Side-chain replacements in a minibinder against a haloacid dehalogenase

The starting design is a 90-residue minibinder that lays its third and fourth helices across a mostly helical patch of a haloacid dehalogenase from Actinomycetes. Every verdict on binding here, like every structure, comes from computation rather than measurement.

Target sequence: MAITTVVFDVNETLSDLTPMGARFAALGAPEGLGPLWFAATLREGMAQATGGELTPFAELATATAAGLLRRHGVADPDAGARHVVDGFLELPVHDDVHGGVAALRSAGLRLVTLSNGAASVAERLLGDHGLREQFDAVLSVEDAGIWKPAPASYAYALQACGVDAAESVMVAVHPWDLHGAARAGMATAWLDRHGDTWPGYLTPPTFTVGALPELAGHLA

Starting binder: SEEKRKEFEKKLKEFWEFFDELNEEFAEENGEPLDITIEDFKKELDEKSKKLPPEAILVLFFYRKLKANPLVSKKFYERVMMLILKIFLQ

On the binder's helix 3, A56 and V59 cover target A102, A103 and S106, while L60 and Y63 meet target P213. On helix 4, K74 forms a salt bridge with target D95, and E78, M81 and M82 gather around target H98. Further along, binder L85 and L89 lie against target A102 and its surroundings. Replacements are always in the binder, and each candidate is compared with the baseline, the best design up to that point.

L89→I is predicted to bind better and becomes the baseline. Near the end of helix 4, leucine touches target A102, R105 and S106, whereas isoleucine keeps R105 and S106 alone. Its shape may fit this spot better, but the contacts do not explain the gain.

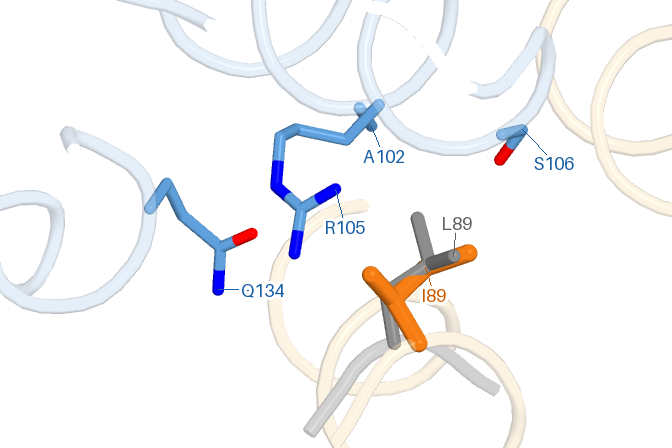
L89→I beside target A102, R105 and S106, with the old side chain gray, the new one orange and target residues blue. Dashes in these pictures mark polar contacts in a single prediction; some don't hold up in repeat predictions, and the text doesn't count them.

E55→R is strongly disfavored by the calculation and is dropped. The helix 3 glutamate rests against target S106, but with arginine the binder has no reliable placement. A longer, positive side chain near target R105 could be the problem.

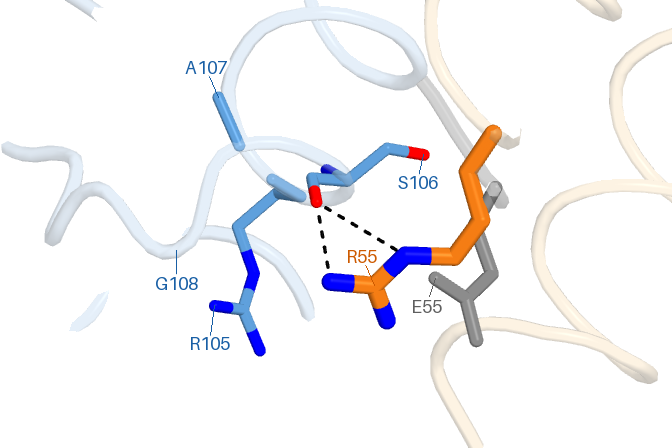
E55→R with target R105, S106 and A107.

With A56→V, predicted binding improves, so valine stays. Alanine on helix 3 reaches target S106, and valine extends to A107 as well. The extra nonpolar bulk seems to outweigh the contacts lost between binder L52 and target A220, and between binder P53 and target A107.

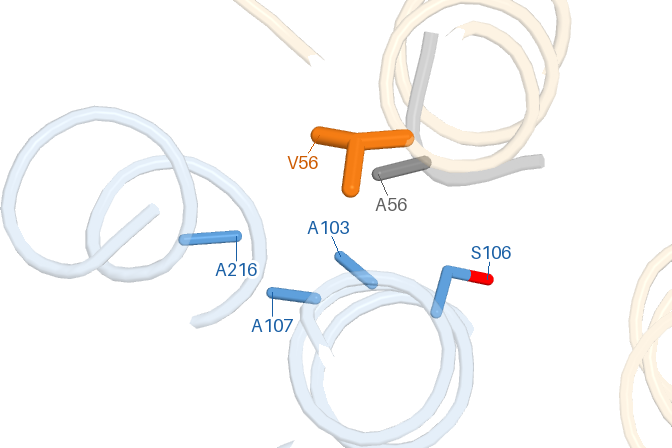
A56→V with target A103, S106 and A107.

The calculation favors M82→L, which is carried forward. Both side chains sit against target H98 and G130. Leucine has fewer rotatable bonds, so it may make the same contacts while giving up less freedom.

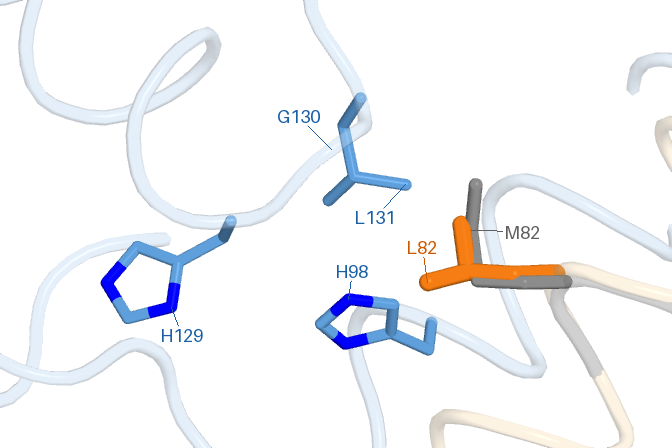
M82→L near target H98 and G130.

L82→S is predicted to bind far worse, and leucine stays. Serine only grazes target H98 and loses G130, suggesting that the site needs nonpolar bulk. New contacts elsewhere, including a salt bridge from binder K67 to target D95, do not rescue the candidate.

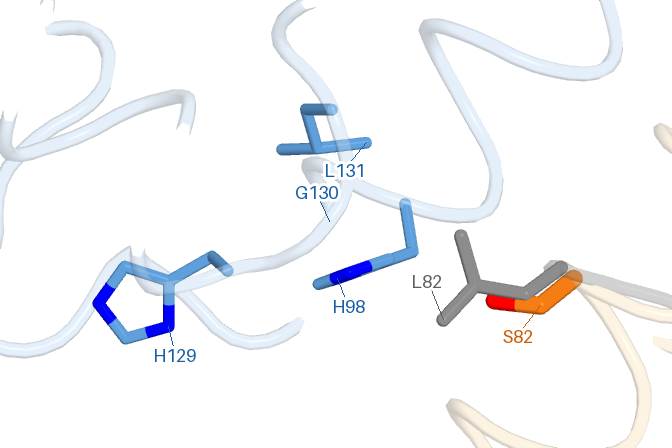
L82→S near target H98 and G130.

M81→S is disfavored and set aside. Methionine on helix 4 spans target H98, G99 and A102, while serine reaches only H98. Glycine and alanine leave room that a long side chain can fill, which probably matters more than the hydrogen bond that binder Y63 gains to target E214.

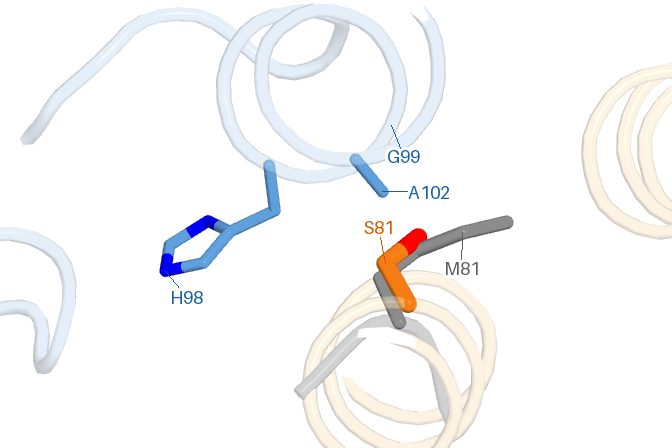
M81→S with target H98, G99 and A102.

Together, E55→N and V59→T are predicted to bind better, and both join the baseline. Asparagine retains the contact with target S106. Threonine, similar in shape to valine, still covers target A102 and A103 and adds a hydrogen bond to S106. That bond is a plausible reason, but neither replacement is tested alone.

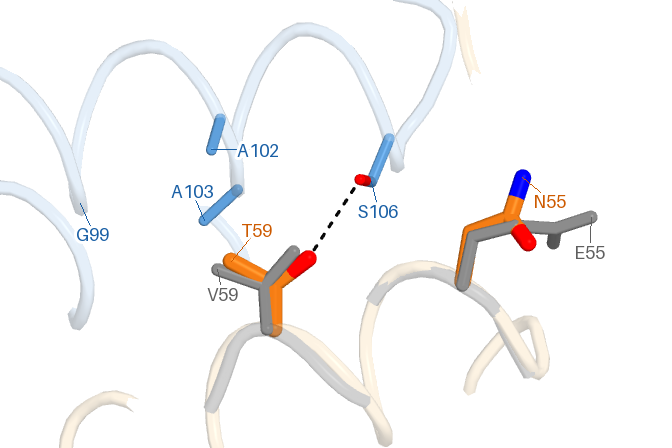
V59→T and E55→N with target A102, A103 and S106.

Q90→K leaves predicted binding essentially unchanged and is not adopted. Either version of the binder's last residue only brushes target E133 and Q134, so the added charge appears too loosely placed to benefit from E133.

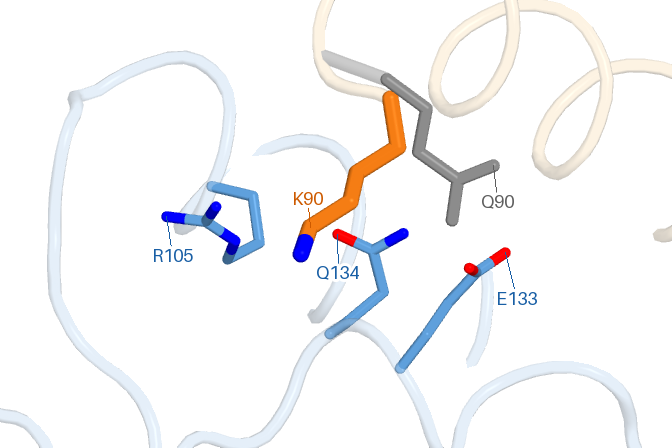
Q90→K near target R105, E133 and Q134.

The calculation strongly disfavors E78→S, so glutamate remains. Both residues contact target H98, although the candidate loses a hydrogen bond that binder Y77 makes to the target D95 backbone in the baseline. Glutamate's reach or charge may suit the histidine, but the contacts say little about why the drop is so large.

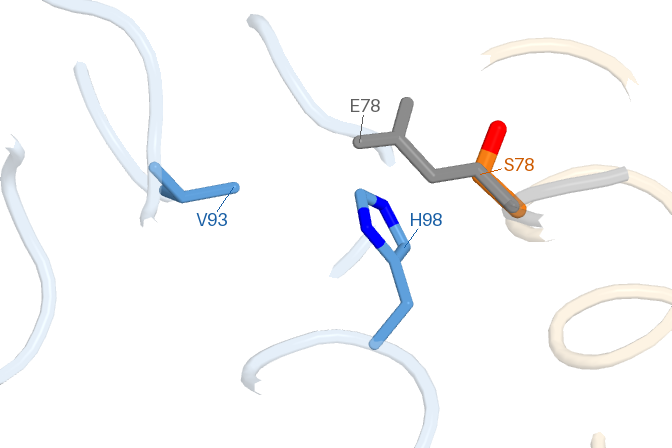
E78→S with target V93 and H98.

T59→W is predicted to bind much worse and is discarded. Threonine fits against target A102 and A103 while bonding to S106, whereas tryptophan yields no trustworthy complex. Its large ring probably cannot fit where the helices approach so closely.

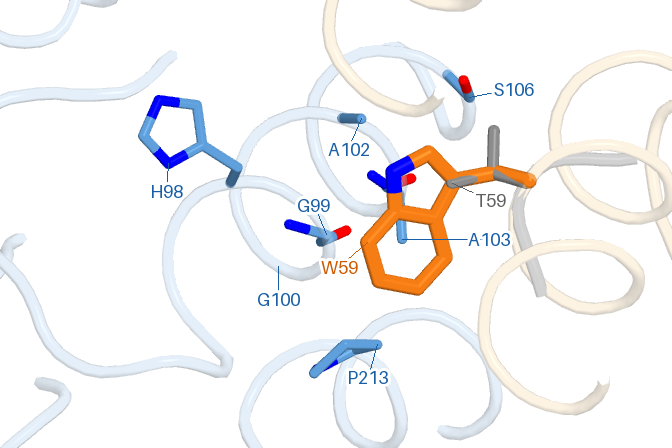
T59→W laid onto the baseline's pose, with target A102, A103 and S106.

Y63→F makes little difference to the calculation, and the baseline keeps tyrosine. Phenylalanine preserves the contact with target P213 and adds A211. The tyrosine hydroxyl therefore seems dispensable.

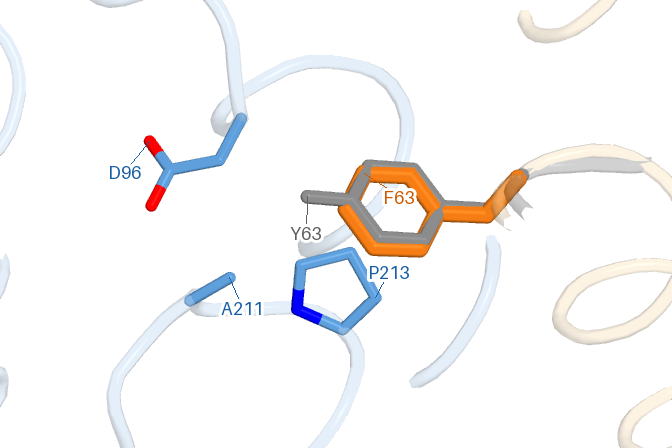
Y63→F near target D96, A211 and P213.

Combining E78→S with I89→F gives far worse predicted binding, and neither is kept. In the baseline these positions meet target H98 and R105 respectively, but the candidate cannot be placed with confidence. Since E78→S is already damaging alone, the effect of phenylalanine remains unknown.

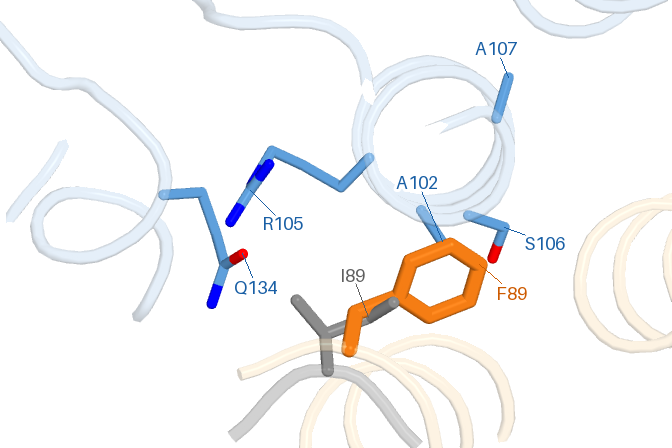
I89→F laid onto the baseline's pose, with target A102, R105 and S106.

L85→F is heavily disfavored, so leucine is retained. Leucine on helix 4 nestles among target A102, R105 and Q134, while phenylalanine leaves the binding arrangement uncertain. Both are hydrophobic, which points to the ring's size or rigidity as the likely obstacle.

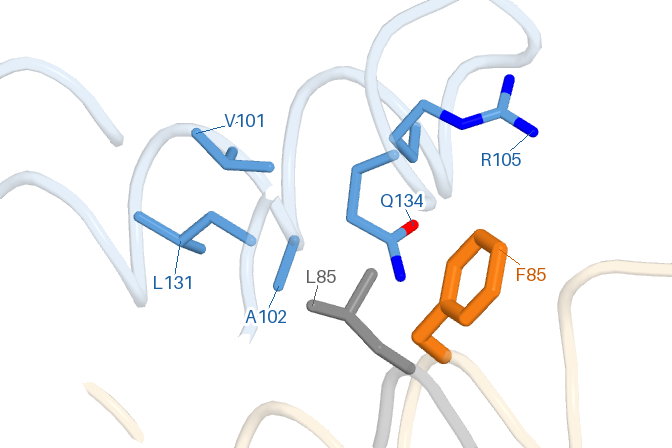
L85→F with target A102, R105 and Q134.

L52→E is predicted to bind worse and is left out. This loop leucine lightly touches target G217 and A220, and glutamate skims only G217. The bond from binder Y77 to the target D95 backbone also disappears. A charge may be unwelcome beside these small nonpolar residues, though such faint contacts are thin evidence.

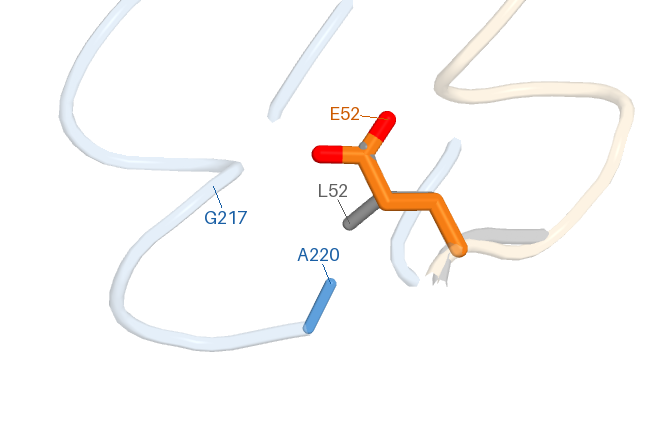
L52→E near target G217 and A220.

The pair L60→W and L82→Q fares far worse in the calculation and is rejected. The baseline leucines cover target P213 and the H98/G130 patch respectively, and no dependable arrangement emerges after the change. Crowding by tryptophan, the polarity of glutamine or both could be responsible.

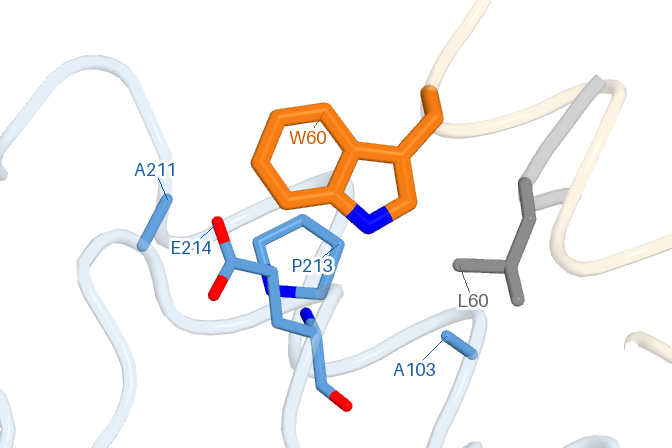
L60→W with target A103, A211 and P213.

Y63→D is predicted to bind better and enters the baseline. Aspartate touches target P213 as tyrosine does, while binder Y77 loses its hydrogen bonds to the backbone of target D95 and G99. These contacts do not explain the improvement, but an aromatic ring appears unnecessary at this helix 3 position.

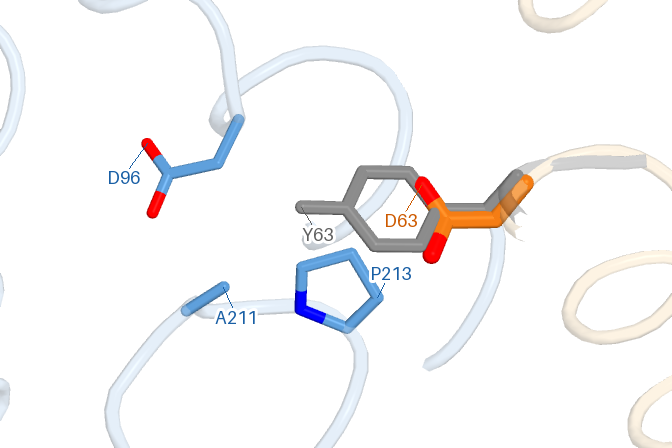
Y63→D near target D96, A211 and P213.

L82→A is disfavored, leaving leucine in place. Leucine lies against target H98, whereas alanine makes no consistent contact with the target. Binder E78 gains a hydrogen bond to H98, but as with serine, the lost bulk seems to matter more.

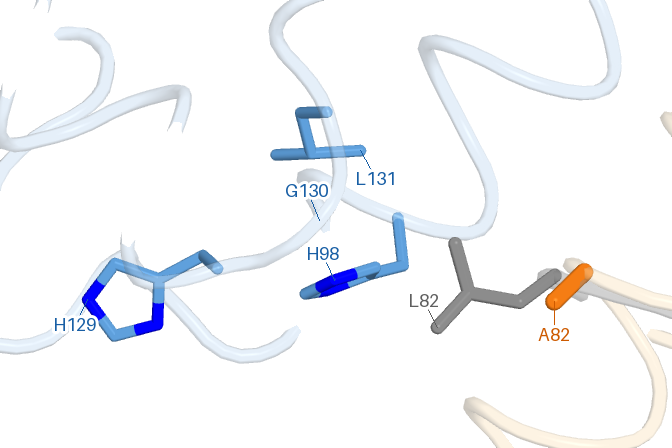
L82→A near target H98 and G130.

K67→Q comes out about level in predicted binding, so lysine stays. Lysine on helix 3 makes glancing contact with target D95 and D96, and glutamine with D95 alone. The charge apparently contributes little from there.

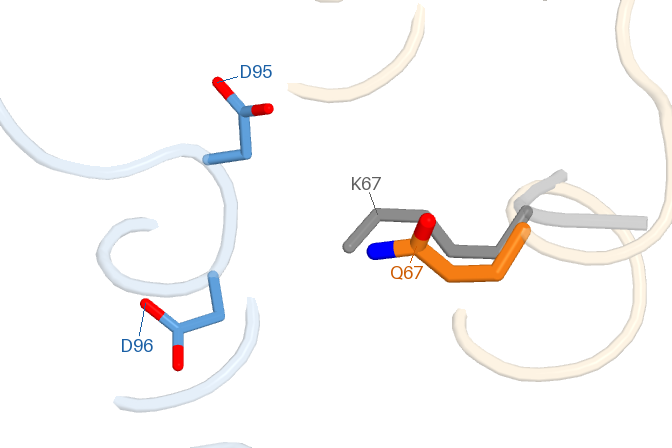
K67→Q with target D95 and D96.

The best design overall carries E55→N, A56→V, V59→T, Y63→D, M82→L and L89→I. It is predicted to bind far better than the starting design, and its interface is modelled with confidence.

Final binder: SEEKRKEFEKKLKEFWEFFDELNEEFAEENGEPLDITIEDFKKELDEKSKKLPPNVILTLFFDRKLKANPLVSKKFYERVMLLILKIFIQ

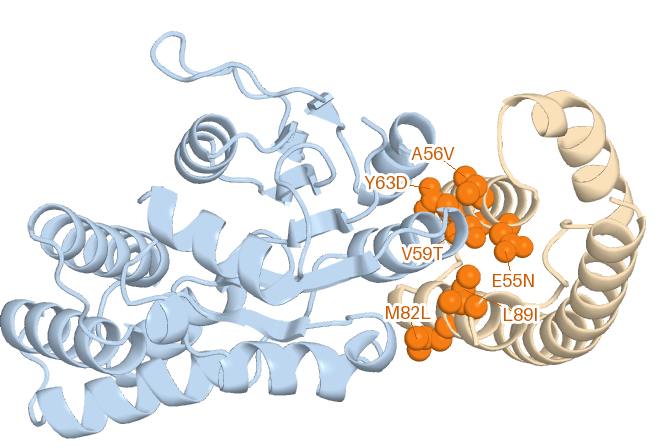
The whole final complex, with the target pale blue, the binder pale orange and side chains that differ from the start as orange spheres.

Against this target, the predictions favor two helices with closely fitting, medium-sized side chains. On binder helix 3, that means valine at 56 against target S106 and A107, and a compact residue at 59 over target A102 and A103, with T59 and N55 favored as a pair. Binder L60 and D63 meet target P213, with aspartate preferred to tyrosine at 63.

On helix 4, the predictions favor glutamate at 78 and nonpolar bulk at 81 and 82, all around target H98, followed by leucine at 85 and isoleucine at 89 beside target R105. Binder K74 supplies a salt bridge to target D95 in the final model, though no replacement tests its importance. Positive charge at binder positions 67 and 90 makes little computed difference. The changes to avoid, by these predictions, are shrinking 78, 81 or 82, putting a large aromatic ring at 59 or 85, and introducing arginine at 55 or glutamate at 52.